# A minibinder against a SlyX family protein

The target is a SlyX family protein from Myxococcota.

Target sequence: MSEATDADTERWLDLEVKLAYQERLIQELDQLVRDFAARLDKAERELEQIKQAMPPPVPLGAINEPPPHY

Starting binder: LRRLIRRILRYRRSLERLRRRIDRLDRIVRDIEDEDEDEDDKGGDDEKVAARDEYVRELKKIFYKIKKKFQSLLDQNKENDKEIRELRRAA

The two are predicted to dock like this:
Amino acid sequence: MSEATDADTERWLDLEVKLAYQERLIQELDQLVRDFAARLDKAERELEQIKQAMPPPVPLGAINEPPPHY
Amino acid sequence: LRRLIRRILRYRRSLERLRRRIDRLDRIVRDIEDEDEDEDDKGGDDEKVAARDEYVRELKKIFYKIKKKFQSLLDQNKENDKEIRELRRAA
């Protein structure tokens, strides 16, 4: 025989729905954090390249060489 | 009841993992910002400094949105904890 009341059952179900939704939100935020970490790493490399471009360039052929297609 | 408690504990561990990642990224962003401030007027090319500042500003904007979303999840977890305590007392 069930001892749970209708009100308790509704509260449990509501909490389970909330938890399922919040688990999805955590997964989405985890993806955003990983995407940001990758973007931050790329930005650090691009900022370093900008720093190197500020001094006089290396000899004329180095930067204008076609990219290697290896 | 016990399954819900285990889900909430796993959920908290995931939140703590996210918090540590966010704190680590926060330090990296702050380190980049500090390097730019040291170079602003002292010897940098103004155009290159402005481009760098724009990159940093955009990163901070994106990261601020991430921190707001995380705070919202923390607030929701507090409400879940409160509701679980009430349900445990009723049981």
């Amino acid at each position: 025989m069930s001892e749970a009341t209708d009100a308790d059952t509704e509260r449990w179900l509501d909490l389970e729905v909330k938890l399922a939704y919040q688990e999805r939100l955590i997964q989405e935020l985890d993806q955003l954090v990983r995407d940001f970490a990758a973007r931050l790493d790329k930005a650090e490399r691009e900022l370093e390249q900008i720093k190197q471009a500020m001094p006089p360039p290396v000899p004329l052929g180095a930067i204008n060489e076609p990219p290697p297609h290896y | 009841l016990r399954r819900l408690i285990r889900r909430i504990l796993r959920y908290r561990r995931s939140l703590e993992r996210l918090r540590r990642r966010i704190d680590r990224l926060d330090r990296i962003v702050r380190d980049i910002e500090d390097e730019d401030e040291d170079e602003d007027d002292k010897g940098g090319d103004d155009e290159k400094v402005a481009a760098r500042d724009e990159y940093v500003r955009e990163l901070k904007k994106i990261f601020y949105k991430i921190k707001k979303k995380f705070q919202s999840l923390l607030d929701q977890n507090k409400e879940n904890d409160k509701e679980i305590r009430e349900l445990r007392r009723a049981a």

All structures and binding outcomes here are computed predictions, not measurements.

## The binder's N-terminus and central surface

The first variant changes binder leucine 1 to methionine and isoleucine 66 to tryptophan. Leu1 rests on target Trp12, while Ile66, in the binder's second helix, meets target Leu32, Val33 and Phe36. Predicted affinity is lower, and the starting design remains the incumbent. No reliable pose emerges. Tryptophan may be too bulky here, but the replacements cannot be judged separately.

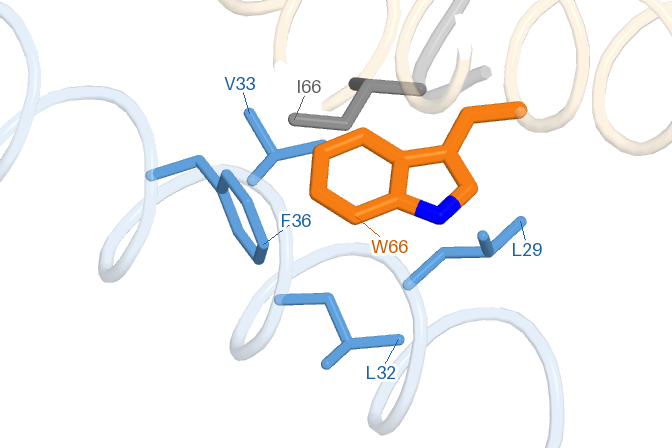
Isoleucine 66 to tryptophan, with the old side chain gray, the new one orange, and target Leu29, Leu32, Val33 and Phe36 blue. Only one of the repeated predictions is pictured each time, with dashes for its possible hydrogen bonds; a bond that most other predictions lack is treated as absent in the text.

In the binder's first helix, arginine 21 to asparagine replaces a residue that forms a salt bridge with target Asp30, touches Val33 and lies near the like-charged Arg34. Predicted affinity holds about level, so arginine stays. Asparagine only grazes target Val33; losing an attraction and a repulsion together may even out.

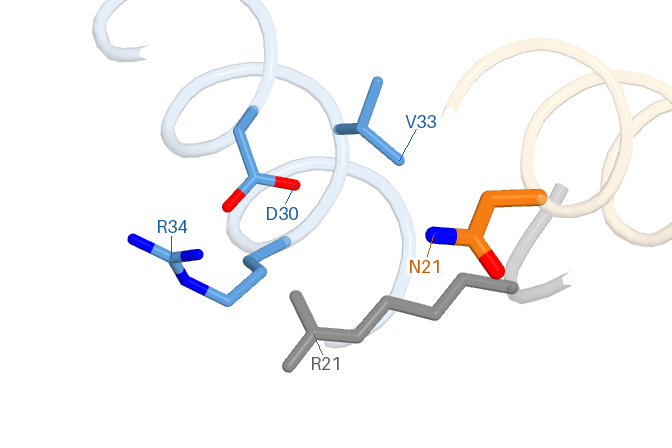
Arginine 21 to asparagine, beside target Asp30, Val33 and Arg34.

Binder Phe63, in the second helix, lies against target Phe36. With phenylalanine 63 to isoleucine, the modelled interaction gets stronger, and this variant becomes the incumbent. Isoleucine keeps that contact, while distant ones rearrange: binder Arg7 and Tyr11 take over from Ile8 on target Leu19, and Tyr11 trades a hydrogen bond to target Gln22 for one to the Leu19 backbone. The smaller side chain may let the helices settle differently.

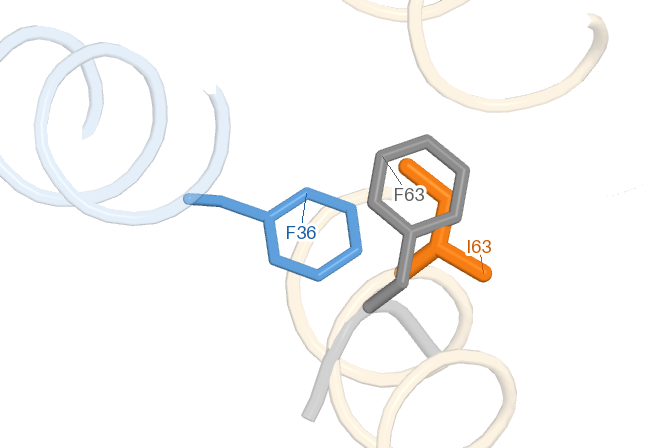
Phenylalanine 63 to isoleucine at target Phe36, with the old binder superimposed on the new pose.

## The binder's first helix and C-terminus

Arginine 7 to phenylalanine alters a binder residue now leaning on target Leu19. Predicted affinity decreases, and the replacement is dropped. The ring still reaches Leu19, but binder Tyr11 loses its hold there and its hydrogen bond to target Glu23, suggesting that phenylalanine disturbs its neighbor one turn away.

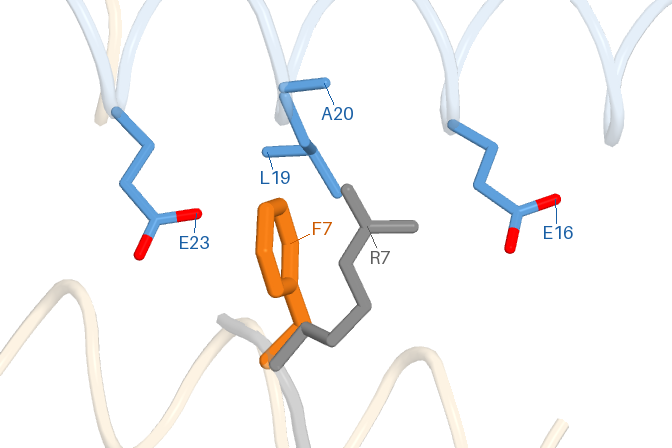
Arginine 7 to phenylalanine, near target Glu16, Leu19, Ala20 and Glu23.

Binder Leu4 sits among target Trp12, Leu15, Glu16 and Leu19. Changing leucine 4 to methionine leaves the design about as likely to bind, by the model, and the incumbent stands. Methionine meets the same residues, so a flexible hydrophobic side chain of similar size appears to serve equally well.

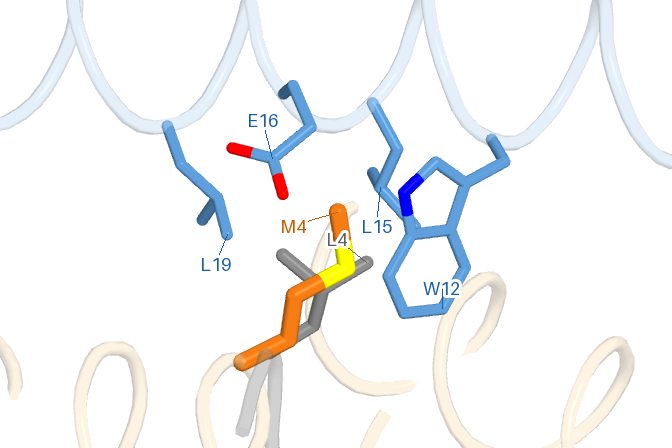
Leucine 4 to methionine, among target Trp12, Leu15, Glu16 and Leu19.

Isoleucine 32 to leucine concerns a binder residue that only brushes target Leu40. The modelled interaction is essentially unchanged, and isoleucine is retained. Leucine skims target Leu40 and Leu47, probably too lightly for its shape to matter.

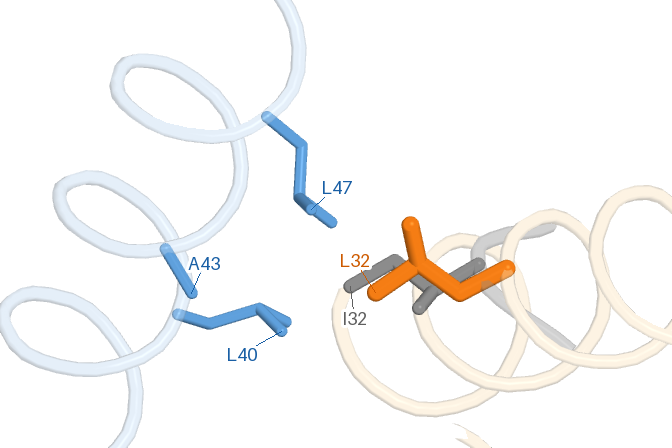
Isoleucine 32 to leucine, near target Leu40, Ala43 and Leu47.

The binder's C-terminal residue has no lasting contact with the target. With alanine 91 to glutamine, predicted affinity is higher, and the replacement is carried forward. Glutamine finds no steady partner in this variant either, so the contacts do not explain the gain.

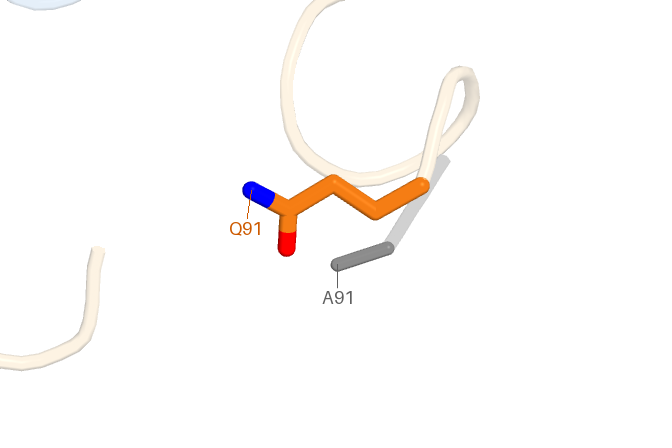
Alanine 91 to glutamine, with no target residue close enough to draw.

The next variant combines binder leucine 4 to alanine with leucine 25 to proline. The former leucine touches target Trp12, Leu15 and Leu19, the latter target Phe36, Ala37 and Leu40. This design is less likely to bind, by the model, and is set aside. Ala4 reaches only Trp12, while Pro25 keeps its predecessor's partners. Lost hydrophobic packing, proline's tendency to distort a helix, or both could be responsible.

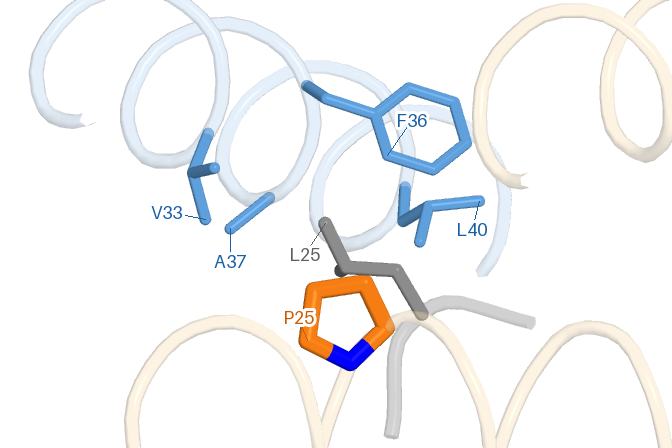
Leucine 25 to proline, facing target Val33, Phe36, Ala37 and Leu40.

## Around target Gln22, Leu29 and Val33

Isoleucine 22 to leucine and leucine 73 to tyrosine alter both binder helices. Ile22 touches target Val33; Leu73 covers target Leu25, Ile26 and Leu29 and makes a backbone hydrogen bond to Gln22. Predicted affinity decreases sharply, leaving the incumbent in place. The new leucine scarcely reaches Val33, and the tyrosine keeps the hydrophobic partners without the hydrogen bond. Its ring may crowd this patch, although the paired change prevents firm blame.

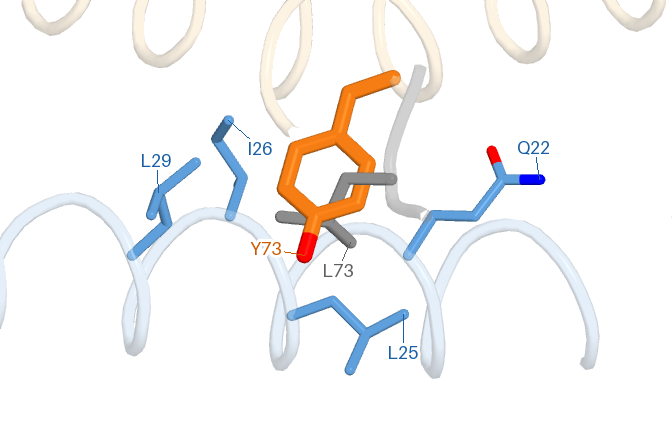
Leucine 73 to tyrosine, against target Gln22, Leu25, Ile26 and Leu29.

One turn away, binder Lys69 lies along target Leu32. On changing lysine 69 to phenylalanine, the modelled interaction gets weaker, so lysine stays. The ring adds target Leu25 and Leu29, yet binder Tyr11 loses its hydrogen bonds to target Leu19 and Glu23. Extra local packing seems to come at the expense of the fit elsewhere.

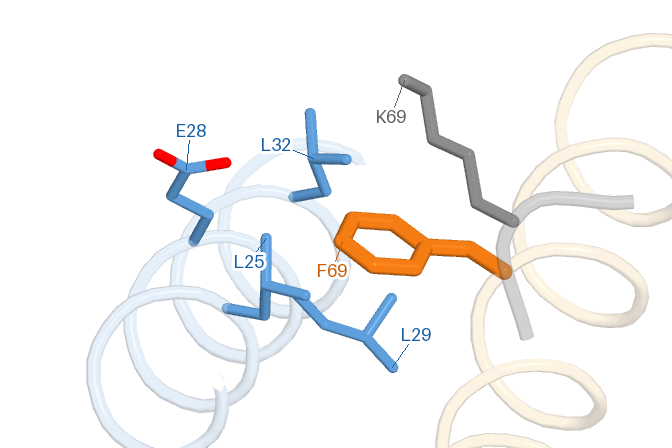
Lysine 69 to phenylalanine, near target Leu25, Glu28, Leu29 and Leu32.

Farther along the binder's second helix, asparagine 80 to phenylalanine replaces a residue that touches target Leu19 and hydrogen-bonds to Gln22. Predicted affinity is far lower, and the variant is discarded. Phenylalanine spreads over target Leu15, Lys18, Leu19 and Gln22, but its ring cannot supply the hydrogen bond. The site probably suits a small polar group better than a broad nonpolar one.

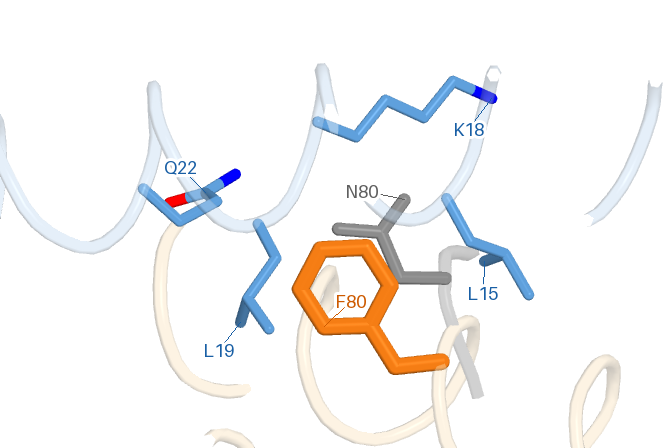
Asparagine 80 to phenylalanine, among target Leu15, Lys18, Leu19 and Gln22.

Another variant pairs binder arginine 21 to tyrosine with asparagine 77 to glutamine. Arg21 bridges to target Asp30 and touches Val33, while Asn77 just reaches target Gln22. By the model, the result is less likely to bind, and neither replacement is kept. Tyr21 retains Val33 without the salt bridge, and Gln77 has no regular partner. Asparagine at position 21 gave up that bridge at no evident cost, so the ring's bulk or the change at 77 may matter more.

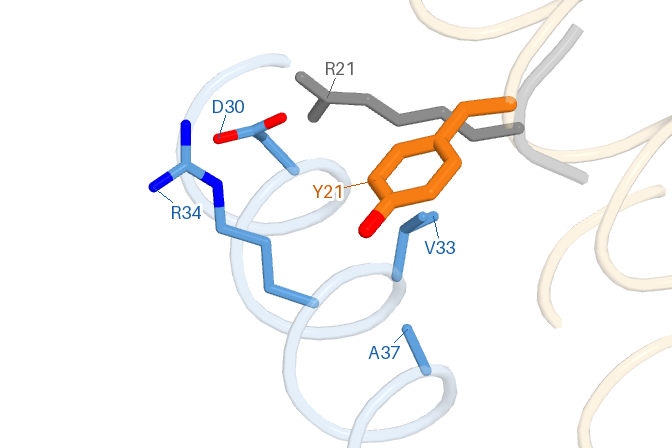
Arginine 21 to tyrosine, beside target Asp30, Val33, Arg34 and Ala37.

## Target Trp12, Phe36 and the leucines between

Binder leucine 25 to tyrosine comes together with isoleucine 84 to tyrosine. The leucine rests on target Phe36, Ala37 and Leu40, and the isoleucine, late in the second helix, on target Leu15. Predicted affinity increases, and both replacements enter the incumbent. Each ring keeps the earlier partners, with Tyr25 adding target Val33 and Tyr84 adding target Trp12. Binder Tyr55 also gains a hydrogen bond to target Glu46. These sites seem to have room for aromatic rings, though neither tyrosine can be credited alone.

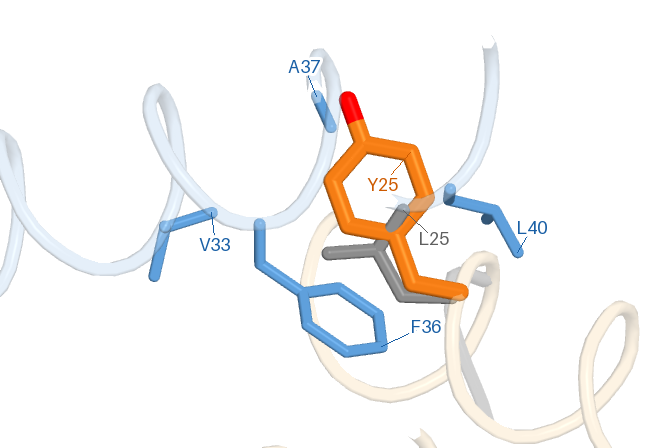
Leucine 25 to tyrosine at target Val33, Phe36, Ala37 and Leu40, with the old binder superimposed on the new pose.

Lysine 69 to tryptophan and leucine 73 to tryptophan alter adjacent turns of the binder. Lys69 now touches target Leu29 and Leu32, and Leu73 still covers target Leu25, Ile26 and Leu29. The modelled interaction gets much weaker, and the incumbent stands. Trp69 meets target Leu25 and Leu29, while Trp73 leaves Leu29 and presses on target Gln22, hydrogen-bonding to its backbone. Binder Tyr11 again loses its bond to target Glu23. As with earlier rings at these positions, bulk may disturb the seating of the helices.

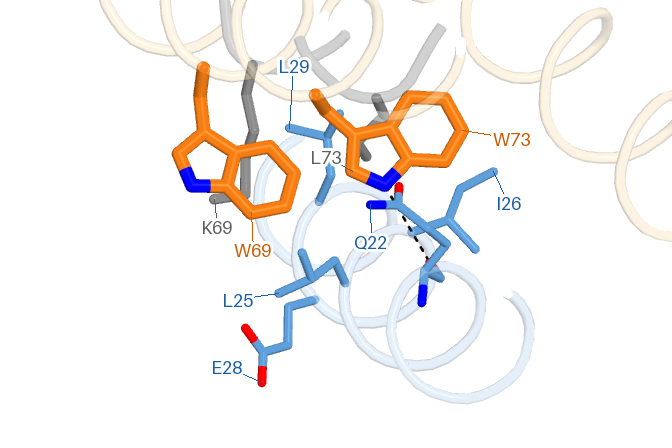
Lysine 69 and leucine 73 to tryptophan at target Gln22, Leu25, Ile26, Glu28 and Leu29, with the old binder superimposed on the new pose.

Binder Phe70 also touches target Leu29. After phenylalanine 70 to asparagine, predicted affinity is about the same, and phenylalanine remains. Asparagine still meets Leu29, which suggests that the ring contributes little.

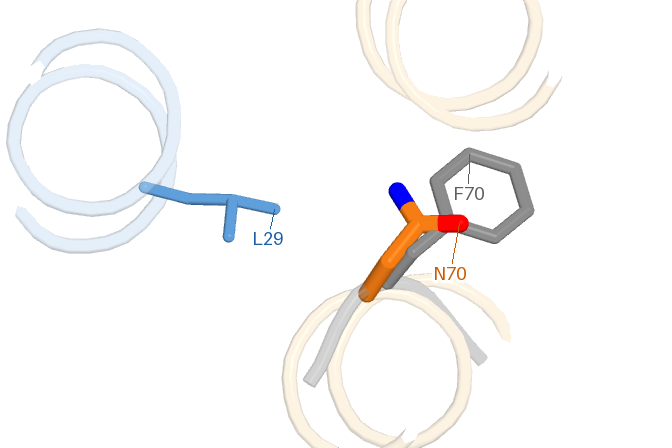
Phenylalanine 70 to asparagine, beside target Leu29.

At the binder's N-terminus, leucine 1 to serine shortens a side chain resting on target Trp12. The modelled interaction hardly changes, and leucine is kept. Serine only brushes Trp12, while binder Leu4 picks up target Leu15; the terminal contact may be dispensable or easily offset.

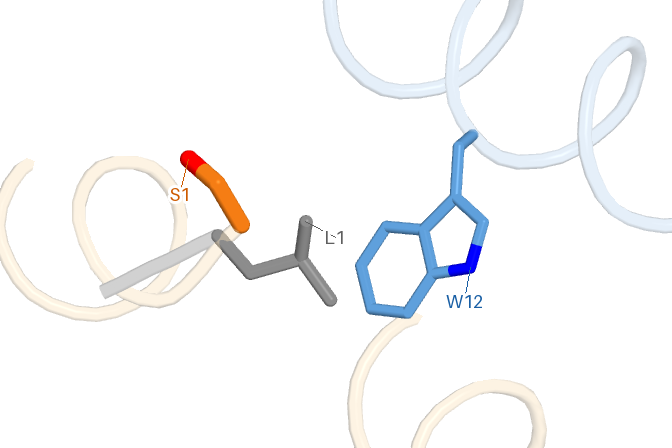
Leucine 1 to serine, beside target Trp12.

## The whole interface

The best design carries leucine 25 to tyrosine, phenylalanine 63 to isoleucine, isoleucine 84 to tyrosine and alanine 91 to glutamine. Its predicted affinity is far higher than the starting design's, and its interface is modelled with confidence.

Final binder: LRRLIRRILRYRRSLERLRRRIDRYDRIVRDIEDEDEDEDDKGGDDEKVAARDEYVRELKKIIYKIKKKFQSLLDQNKENDKEYRELRRAQ

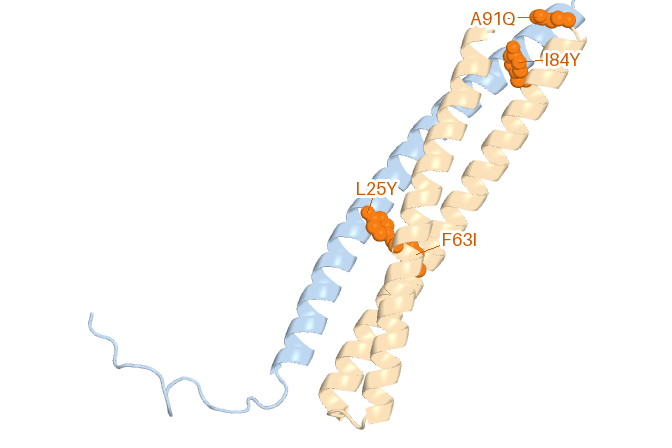
The final complex, with the target pale blue, the binder pale orange and side chains that differ from the start as orange spheres.

The predictions favor a long hydrophobic face built from both binder helices. Aliphatic side chains at binder positions 4, 18, 59, 63, 66 and 73 follow the target from Trp12 to Leu40, with isoleucine preferred to phenylalanine at 63. Tyrosines at binder positions 25 and 84 are favored as a pair. Gln91 is favored for unclear reasons, though it touches target Trp12 in the final complex.

Polar partners complete the modelled fit: binder Asn80 for target Gln22, and binder Tyr11 for target Glu23. The latter hydrogen bond disappears in every variant with lower predicted affinity and a reliable pose, so it may signal good seating. Binder positions 1, 21, 32 and 70 tolerate some change. The predictions argue against aromatic rings at binder positions 7, 69 and 80 and, from paired replacements only, against rings at 66 or 73 and alanine at 4 combined with proline at 25.